# An antibody Fv against a staphylococcal S1C serine protease

The starting design was an antibody Fv set against a largely helical surface of an S1C family serine protease from Staphylococcus, possibly a single domain of the enzyme.

Target sequence: MLAEELEKKGEIQYPNTGIGIKNVSDLLPYERNLLKVPEDVQNGIVVEKLKENGLGKKSGLKIGDVVVELDSKSIQNNLQYRQIIFNHRQDLKTLSAKIYREGKSQEIKIKLK

Starting design: VH: DVQLQESGPGLVKPSQSLSLTCSVTGYEINPFLMDNWIRQFPGNKLEWMGYILSDGDIRYNPSLKNRVSITRDTSKNQFFLKLNSVTAEDTARYYCTRTILDNDYWGQGTLVTVSA VL: DIVMTQSQKFMSTSVGDRVSITCKASQNVRKYLAWYQQKPGQSPKLLIYSASTRHTGVPDRFTGSGSGTDFTLTINNMKSEDLADYFCQQFNSVPFTFGAGTKLELK

The two are predicted to dock like this:
Amino acid sequence: MLAEELEKKGEIQYPNTGIGIKNVSDLLPYERNLLKVPEDVQNGIVVEKLKENGLGKKSGLKIGDVVVELDSKSIQNNLQYRQIIFNHRQDLKTLSAKIYREGKSQEIKIKLK
Amino acid sequence: DVQLQESGPGLVKPSQSLSLTCSVTGYEINPFLMDNWIRQFPGNKLEWMGYILSDGDIRYNPSLKNRVSITRDTSKNQFFLKLNSVTAEDTARYYCTRTILDNDYWGQGTLVTVSA
Amino acid sequence: DIVMTQSQKFMSTSVGDRVSITCKASQNVRKYLAWYQQKPGQSPKLLIYSASTRHTGVPDRFTGSGSGTDFTLTINNMKSEDLADYFCQQFNSVPFTFGAGTKLELK
């Protein structure tokens, strides 16, 4: 997939959601405990940053949310997350996400526009 | 930008208590927060003293033999160190730190000397 | 407590060299290992976390490797600004212990 390379060259527009992410697999033991990440959740992404007026925050995400599914696809890492966002760069479709917040699963709709 | 500044007395008499304040600037509401006290002895040895997490969990280095307490005032974005029954062996540069995932913030450190 | 051992207290090096600083844990710390650089009169600065991930702004000549008990910080193409003390710290379990440090010096 060339999306990241093409974006760096400035040749295509990538949706700017204002969401900074980190891999769940990179969390330290105390961070997993703080976020109450379910023991069986080994992969996914964690929301580490949200722009104050960004689409991520407006969509109801919070720092600490663990995203495990996006657009009905399992999320293993930040690359897969970015690929799904990139795949909707033209239609800017609102994407359903399954997240964990305080150890409880819920659905969040992430706006791309 | 998060910035940390230690403050407190630089000289403490043996058997008394050492009390330090870490003042944090830069607004941060974050579930990942780990606030630490770390000291560096003459000769450069570093010792982690304890933390307070964003959920209020507190853990201390057992080497301090229950002499240490860490507290927080979230309304002032400050956290505190108290070390009881100090001796000359507690002479060190004391750092406060704040860790938020892969972001790591250190104060400049404050020298505390324990002397009669 | 997990003891972190940096077997070399001092290492002599030259500008342009490849330098490897080791850190050994007395117990398995998985990948939960950080490296810090400290220059005289300054607080420690995070270089590497999770054993191999460079902190933002750290030059790519710094690389971390290892897992479990044996860890290495490698500096490729050593520069004069890299002369400093280097410390490892484990985050596997409390207390979060440090190595005793390795000082890089010019030959």

Residues are numbered sequentially along each chain, not by an antibody convention. All structures and binding effects were computed, and none was measured.

VH Pro31 and Phe32, in CDR-H1, lay against target Leu35 and Ile63, with Phe32 also reaching target Val46 and Gly64. VH Met34, Leu53 and Asp55 together covered target Tyr30 and Leu34. In CDR-H3, VH Leu101 rested on target Lys22, Glu31 and Glu48, while VH Asp102 sat near the like charge of Glu48. VL Tyr32 and Phe91 met target Leu28, and Tyr32 also touched target Pro29.

## CDR-H1 beside target Ile63

The first step, VH Pro31Leu, seemed to hurt predicted binding. Proline had nestled against target Leu35 and Ile63, whereas leucine gave no reliable pose. Both are nonpolar, so proline's compact shape or its restraint on the backbone probably mattered.

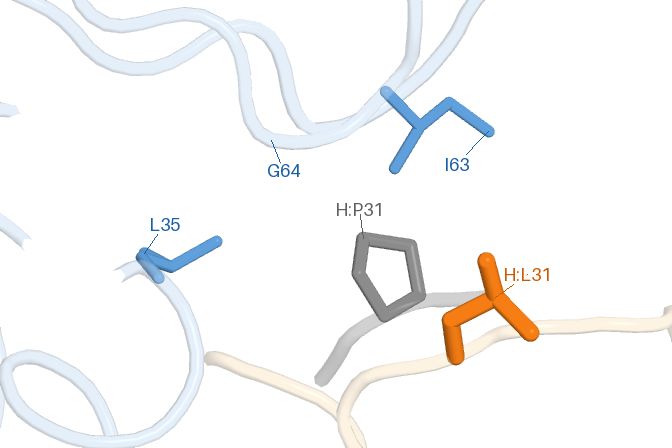
VH Pro31Leu near target Leu35, Ile63 and Gly64, with the old side chain gray, the new one orange and target residues blue. Each close-up shows one of several predicted models, with close polar atoms joined by dashes; the text follows the consensus of the predictions, so the two can differ.

With VH Asn30His, predicted binding stayed about where it was. Asparagine had grazed target Glu48 and Ile63, and histidine leaned more fully on Ile63. VH Phe32 meanwhile traded target Val46 for Leu34. The extra contact brought no clear benefit, and asparagine was kept.

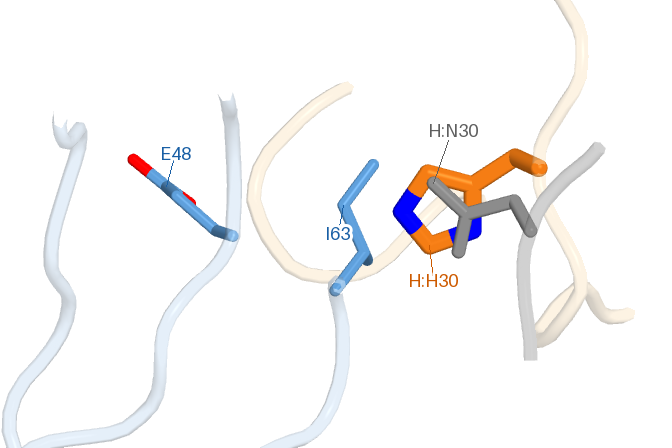
VH Asn30His near target Glu48 and Ile63.

## VL facing target Leu28 to Tyr30

Bearing VL Phe96Met, the binder was predicted to bind less strongly. This CDR-L3 phenylalanine had only brushed target Tyr30, yet methionine left the pose uncertain. So light a contact hardly explained the loss; the ring may have supported the neighbouring loops.

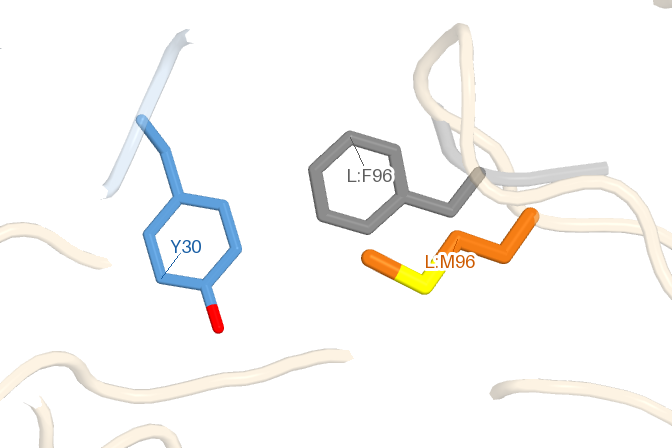
VL Phe96Met near target Tyr30.

The computed verdict on VL Tyr32Leu was reduced binding. In CDR-L1, tyrosine had covered target Leu28 and Pro29, and with leucine no dependable pose emerged. Aromatic faces stack well against proline rings, which a branched aliphatic side chain probably could not imitate.

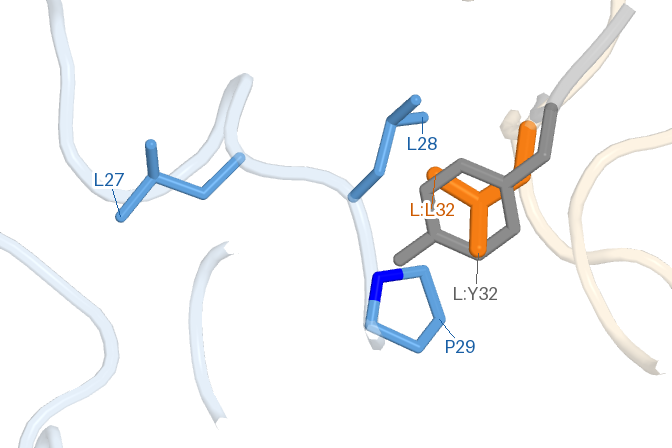
VL Tyr32Leu near target Leu27, Leu28 and Pro29.

## CDR-H3 and the edge of CDR-L3

VH Leu101Phe appeared to help predicted binding. Leucine had lain among three charged target residues, Lys22, Glu31 and Glu48. Phenylalanine kept Glu48 and reached the nonpolar target Leu35 and Val46, while VH Phe32 shifted from Val46 to target Leu34. The larger ring plausibly found more hydrophobic surface to bury. This design became the running best.

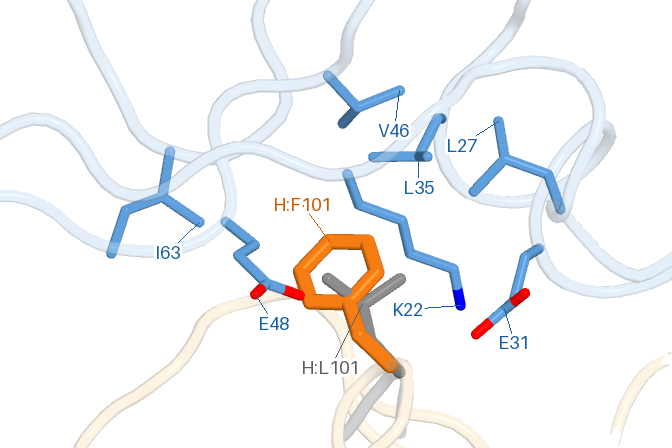
VH Leu101Phe among target Lys22, Leu27, Glu31, Leu35, Val46, Glu48 and Ile63.

When it came to VL Asn92Asp, modelled binding hardly moved. Both side chains just skimmed target Pro29, so the new charge apparently found neither a partner nor a conflict. The replacement was not kept.

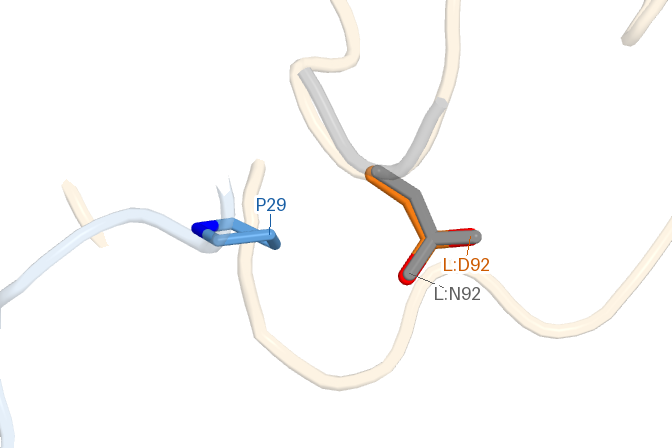
VL Asn92Asp near target Pro29.

## VH around the target helix

Carrying VH Phe32Val, the binder was predicted to bind far more strongly. Phenylalanine had spread over target Leu34, Leu35, Ile63 and Gly64. Valine touched only target Glu31 and Leu35, with VH Pro31 also settling on Leu35. The smaller residue may have let the loop sit more comfortably, especially with VH Phe101 now present, although valine was never tested without it. The running best now held both replacements.

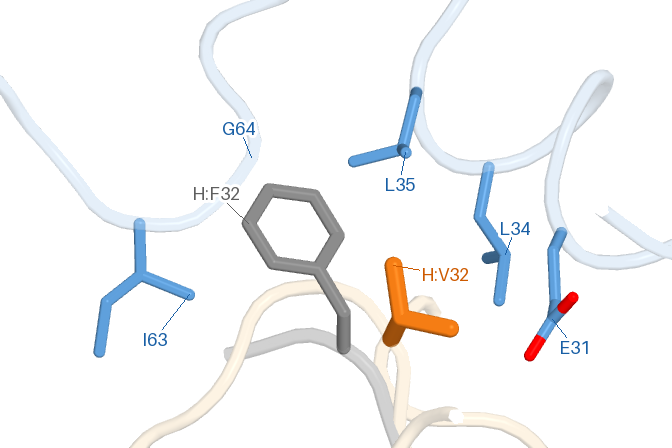
VH Phe32Val among target Glu31, Leu34, Leu35, Ile63 and Gly64.

For VH Arg59Ser, the prediction was essentially unchanged binding. Neither side chain made a lasting contact from this CDR-H2 position, so removing the charge probably had little reach. Arginine stayed.

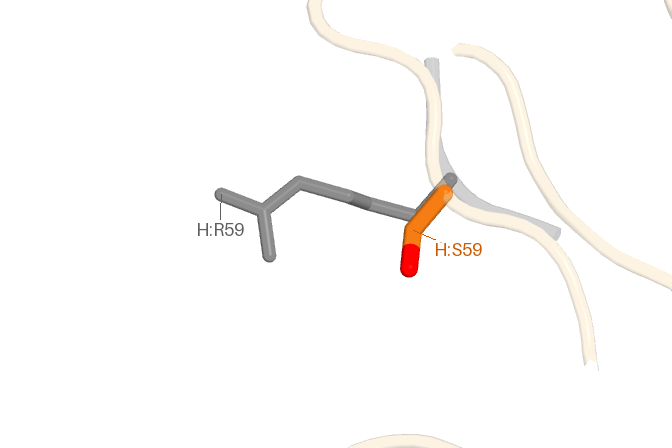
VH Arg59Ser, with no target residue close enough to be drawn.

VH Pro31Thr looked harmful to predicted binding. Threonine formed a hydrogen bond to the backbone of target Ile63 but gave up proline's packing on that residue and on target Leu35. A hydrogen bond must repay the cost of displacing water, and this one apparently did not compensate. As with leucine, the result pointed to the proline ring itself.

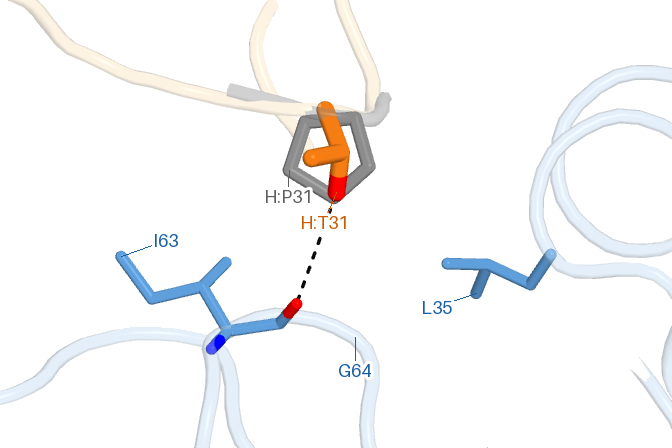
VH Pro31Thr near target Leu35, Ile63 and Gly64.

With VH Thr99Val, computed binding held roughly level. These similarly shaped residues both made marginal contact with target Tyr30 from CDR-H3, suggesting that the hydroxyl mattered little. Threonine was retained.

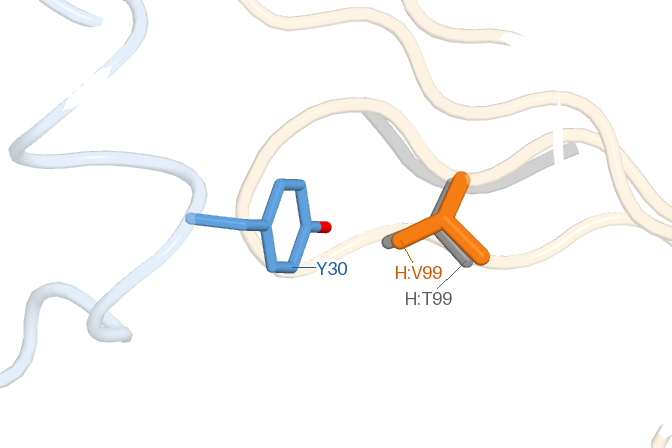
VH Thr99Val near target Tyr30.

## VL over target Asp26 to Pro29

Bearing VL Tyr32Trp, the binder was expected to hold the target more strongly. Tryptophan preserved tyrosine's contacts with target Leu28 and Pro29 and extended to target Asp26 and Leu27. Together with the earlier leucine result, this suggested that the site rewarded a broad, flat surface. Tryptophan joined the running best.

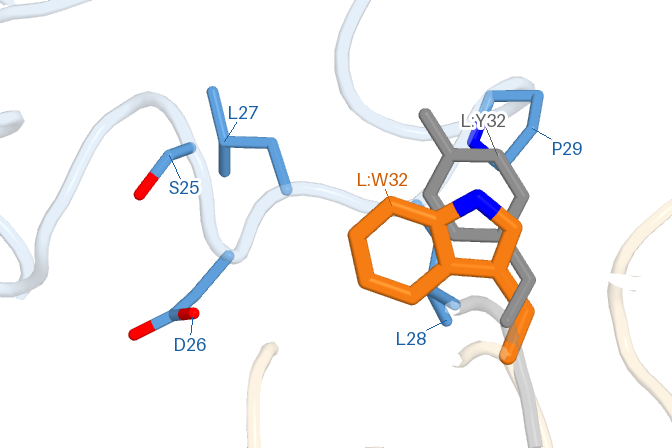
VL Tyr32Trp along target Ser25, Asp26, Leu27, Leu28 and Pro29.

The modelled verdict on VL Phe91Leu was little change in binding. Phenylalanine had rested on target Leu28, whereas leucine only grazed Leu28 and Pro29, and VH Asp102 lost its packing against target Lys22. Those contacts appeared dispensable here, but phenylalanine was kept.

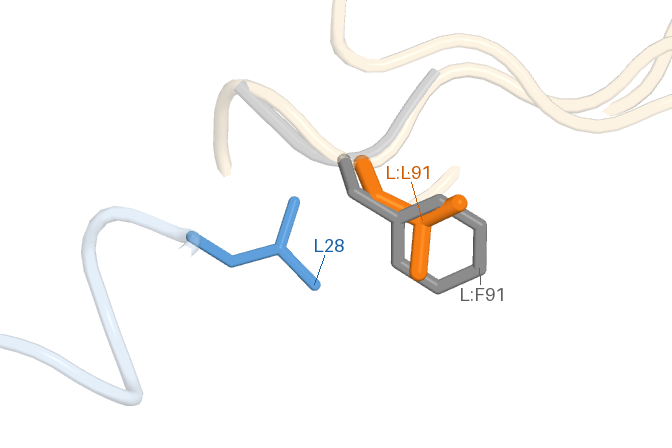
VL Phe91Leu near target Leu28.

## The margins of CDR-H1 and CDR-L1

VH Asn30Pro seemed to hurt predicted binding severely. A faint contact with target Ile63 disappeared, and VH Phe101 gained one with target Leu35, changes too small to explain the drop. Since histidine had been tolerated, the likely cause was the backbone: proline restricts its angles and lacks an amide hydrogen, and here it directly preceded VH Pro31.

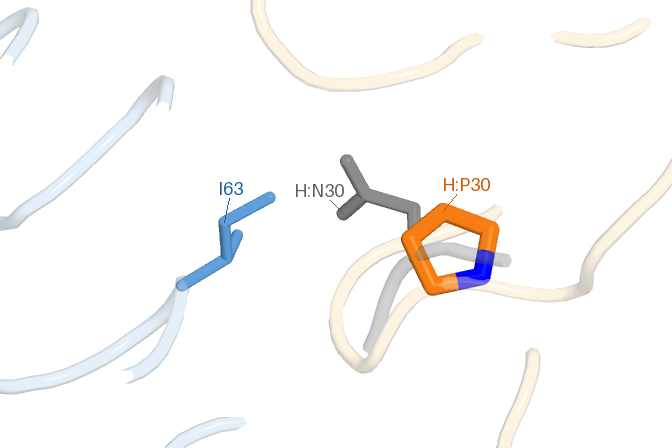
VH Asn30Pro near target Ile63.

As for VL Val29Ile, predicted binding remained much the same. Neither residue steadily touched the target, and CDR-L1 apparently accommodated the extra carbon. Valine remained.

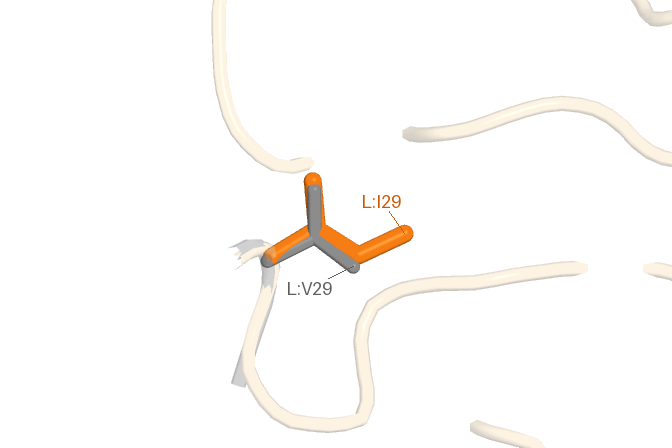
VL Val29Ile, with no target residue close enough to be drawn.

## The aromatic residues of VL

With VL Trp32Met, the binder was predicted to bind more weakly. Of tryptophan's contacts along target Asp26 to Pro29, methionine kept only Leu28. VL Lys31 also lost a salt bridge to target Asp26, though VH Phe101 picked up target Leu35. Like leucine, methionine probably could not substitute for an aromatic face.

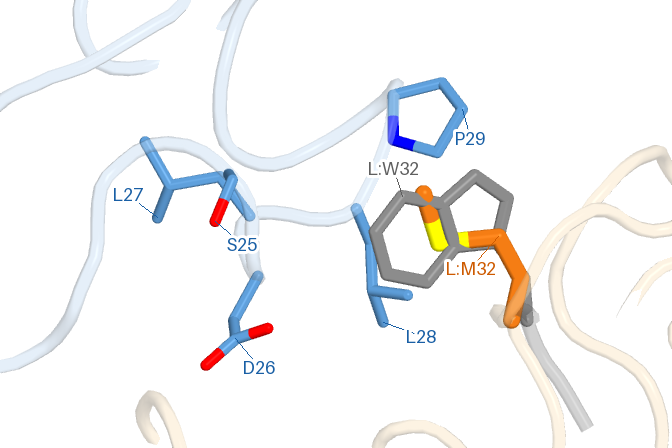
VL Trp32Met along target Ser25, Asp26, Leu27, Leu28 and Pro29.

The computed verdict on VL Phe96Tyr was largely unchanged binding. Either ring touched target Tyr30 only lightly. Tolerance of tyrosine, set beside the loss with methionine, supported a structural role for the ring. Phenylalanine stayed.

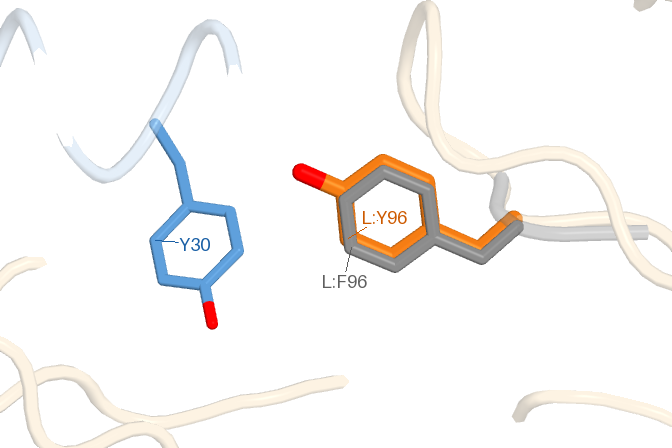
VL Phe96Tyr near target Tyr30.

## What this target wants from a binder

The best design overall carried VH Leu101Phe, VH Phe32Val and VL Tyr32Trp. It had a confidently modelled interface and was predicted to bind far better than the starting design.

Final design: VH: DVQLQESGPGLVKPSQSLSLTCSVTGYEINPVLMDNWIRQFPGNKLEWMGYILSDGDIRYNPSLKNRVSITRDTSKNQFFLKLNSVTAEDTARYYCTRTIFDNDYWGQGTLVTVSA VL: DIVMTQSQKFMSTSVGDRVSITCKASQNVRKWLAWYQQKPGQSPKLLIYSASTRHTGVPDRFTGSGSGTDFTLTINNMKSEDLADYFCQQFNSVPFTFGAGTKLELK

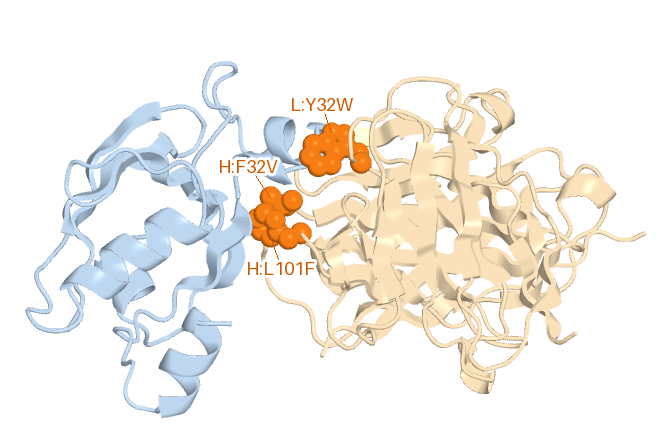
The whole final complex, with the target pale blue, the binder pale orange and side chains that differ from the start as orange spheres.

The predictions favored a broad aromatic residue at VL 32, best of all tryptophan, across target Asp26 to Pro29. They favored phenylalanine over leucine at VH 101, where the ring finally lay on target Leu27 and Glu48. In CDR-H1 they preferred VH Pro31 against target Leu35 and Ile63, followed by compact Val32 against target Glu31 and Leu35.

VH Met34, Leu53 and Asp55 still covered target Tyr30 and Leu34, and salt bridges joined VL Lys31 to target Asp26 and VH Asp102 to target Lys22. None of these binder residues was varied, so their importance remained untested, as did the cost of VH Asp102 lying near target Glu48.

The predictions argued against proline at VH 30, leucine or threonine at VH 31, leucine or methionine at VL 32, and losing the ring at VL 96. Replacements at VH 59 and 99 and at VL 29, 91 and 92 made little difference. Overall, the models favored side chains shaped to each patch: broad rings at VL 32 and VH 101, and compact residues at VH 31 and 32.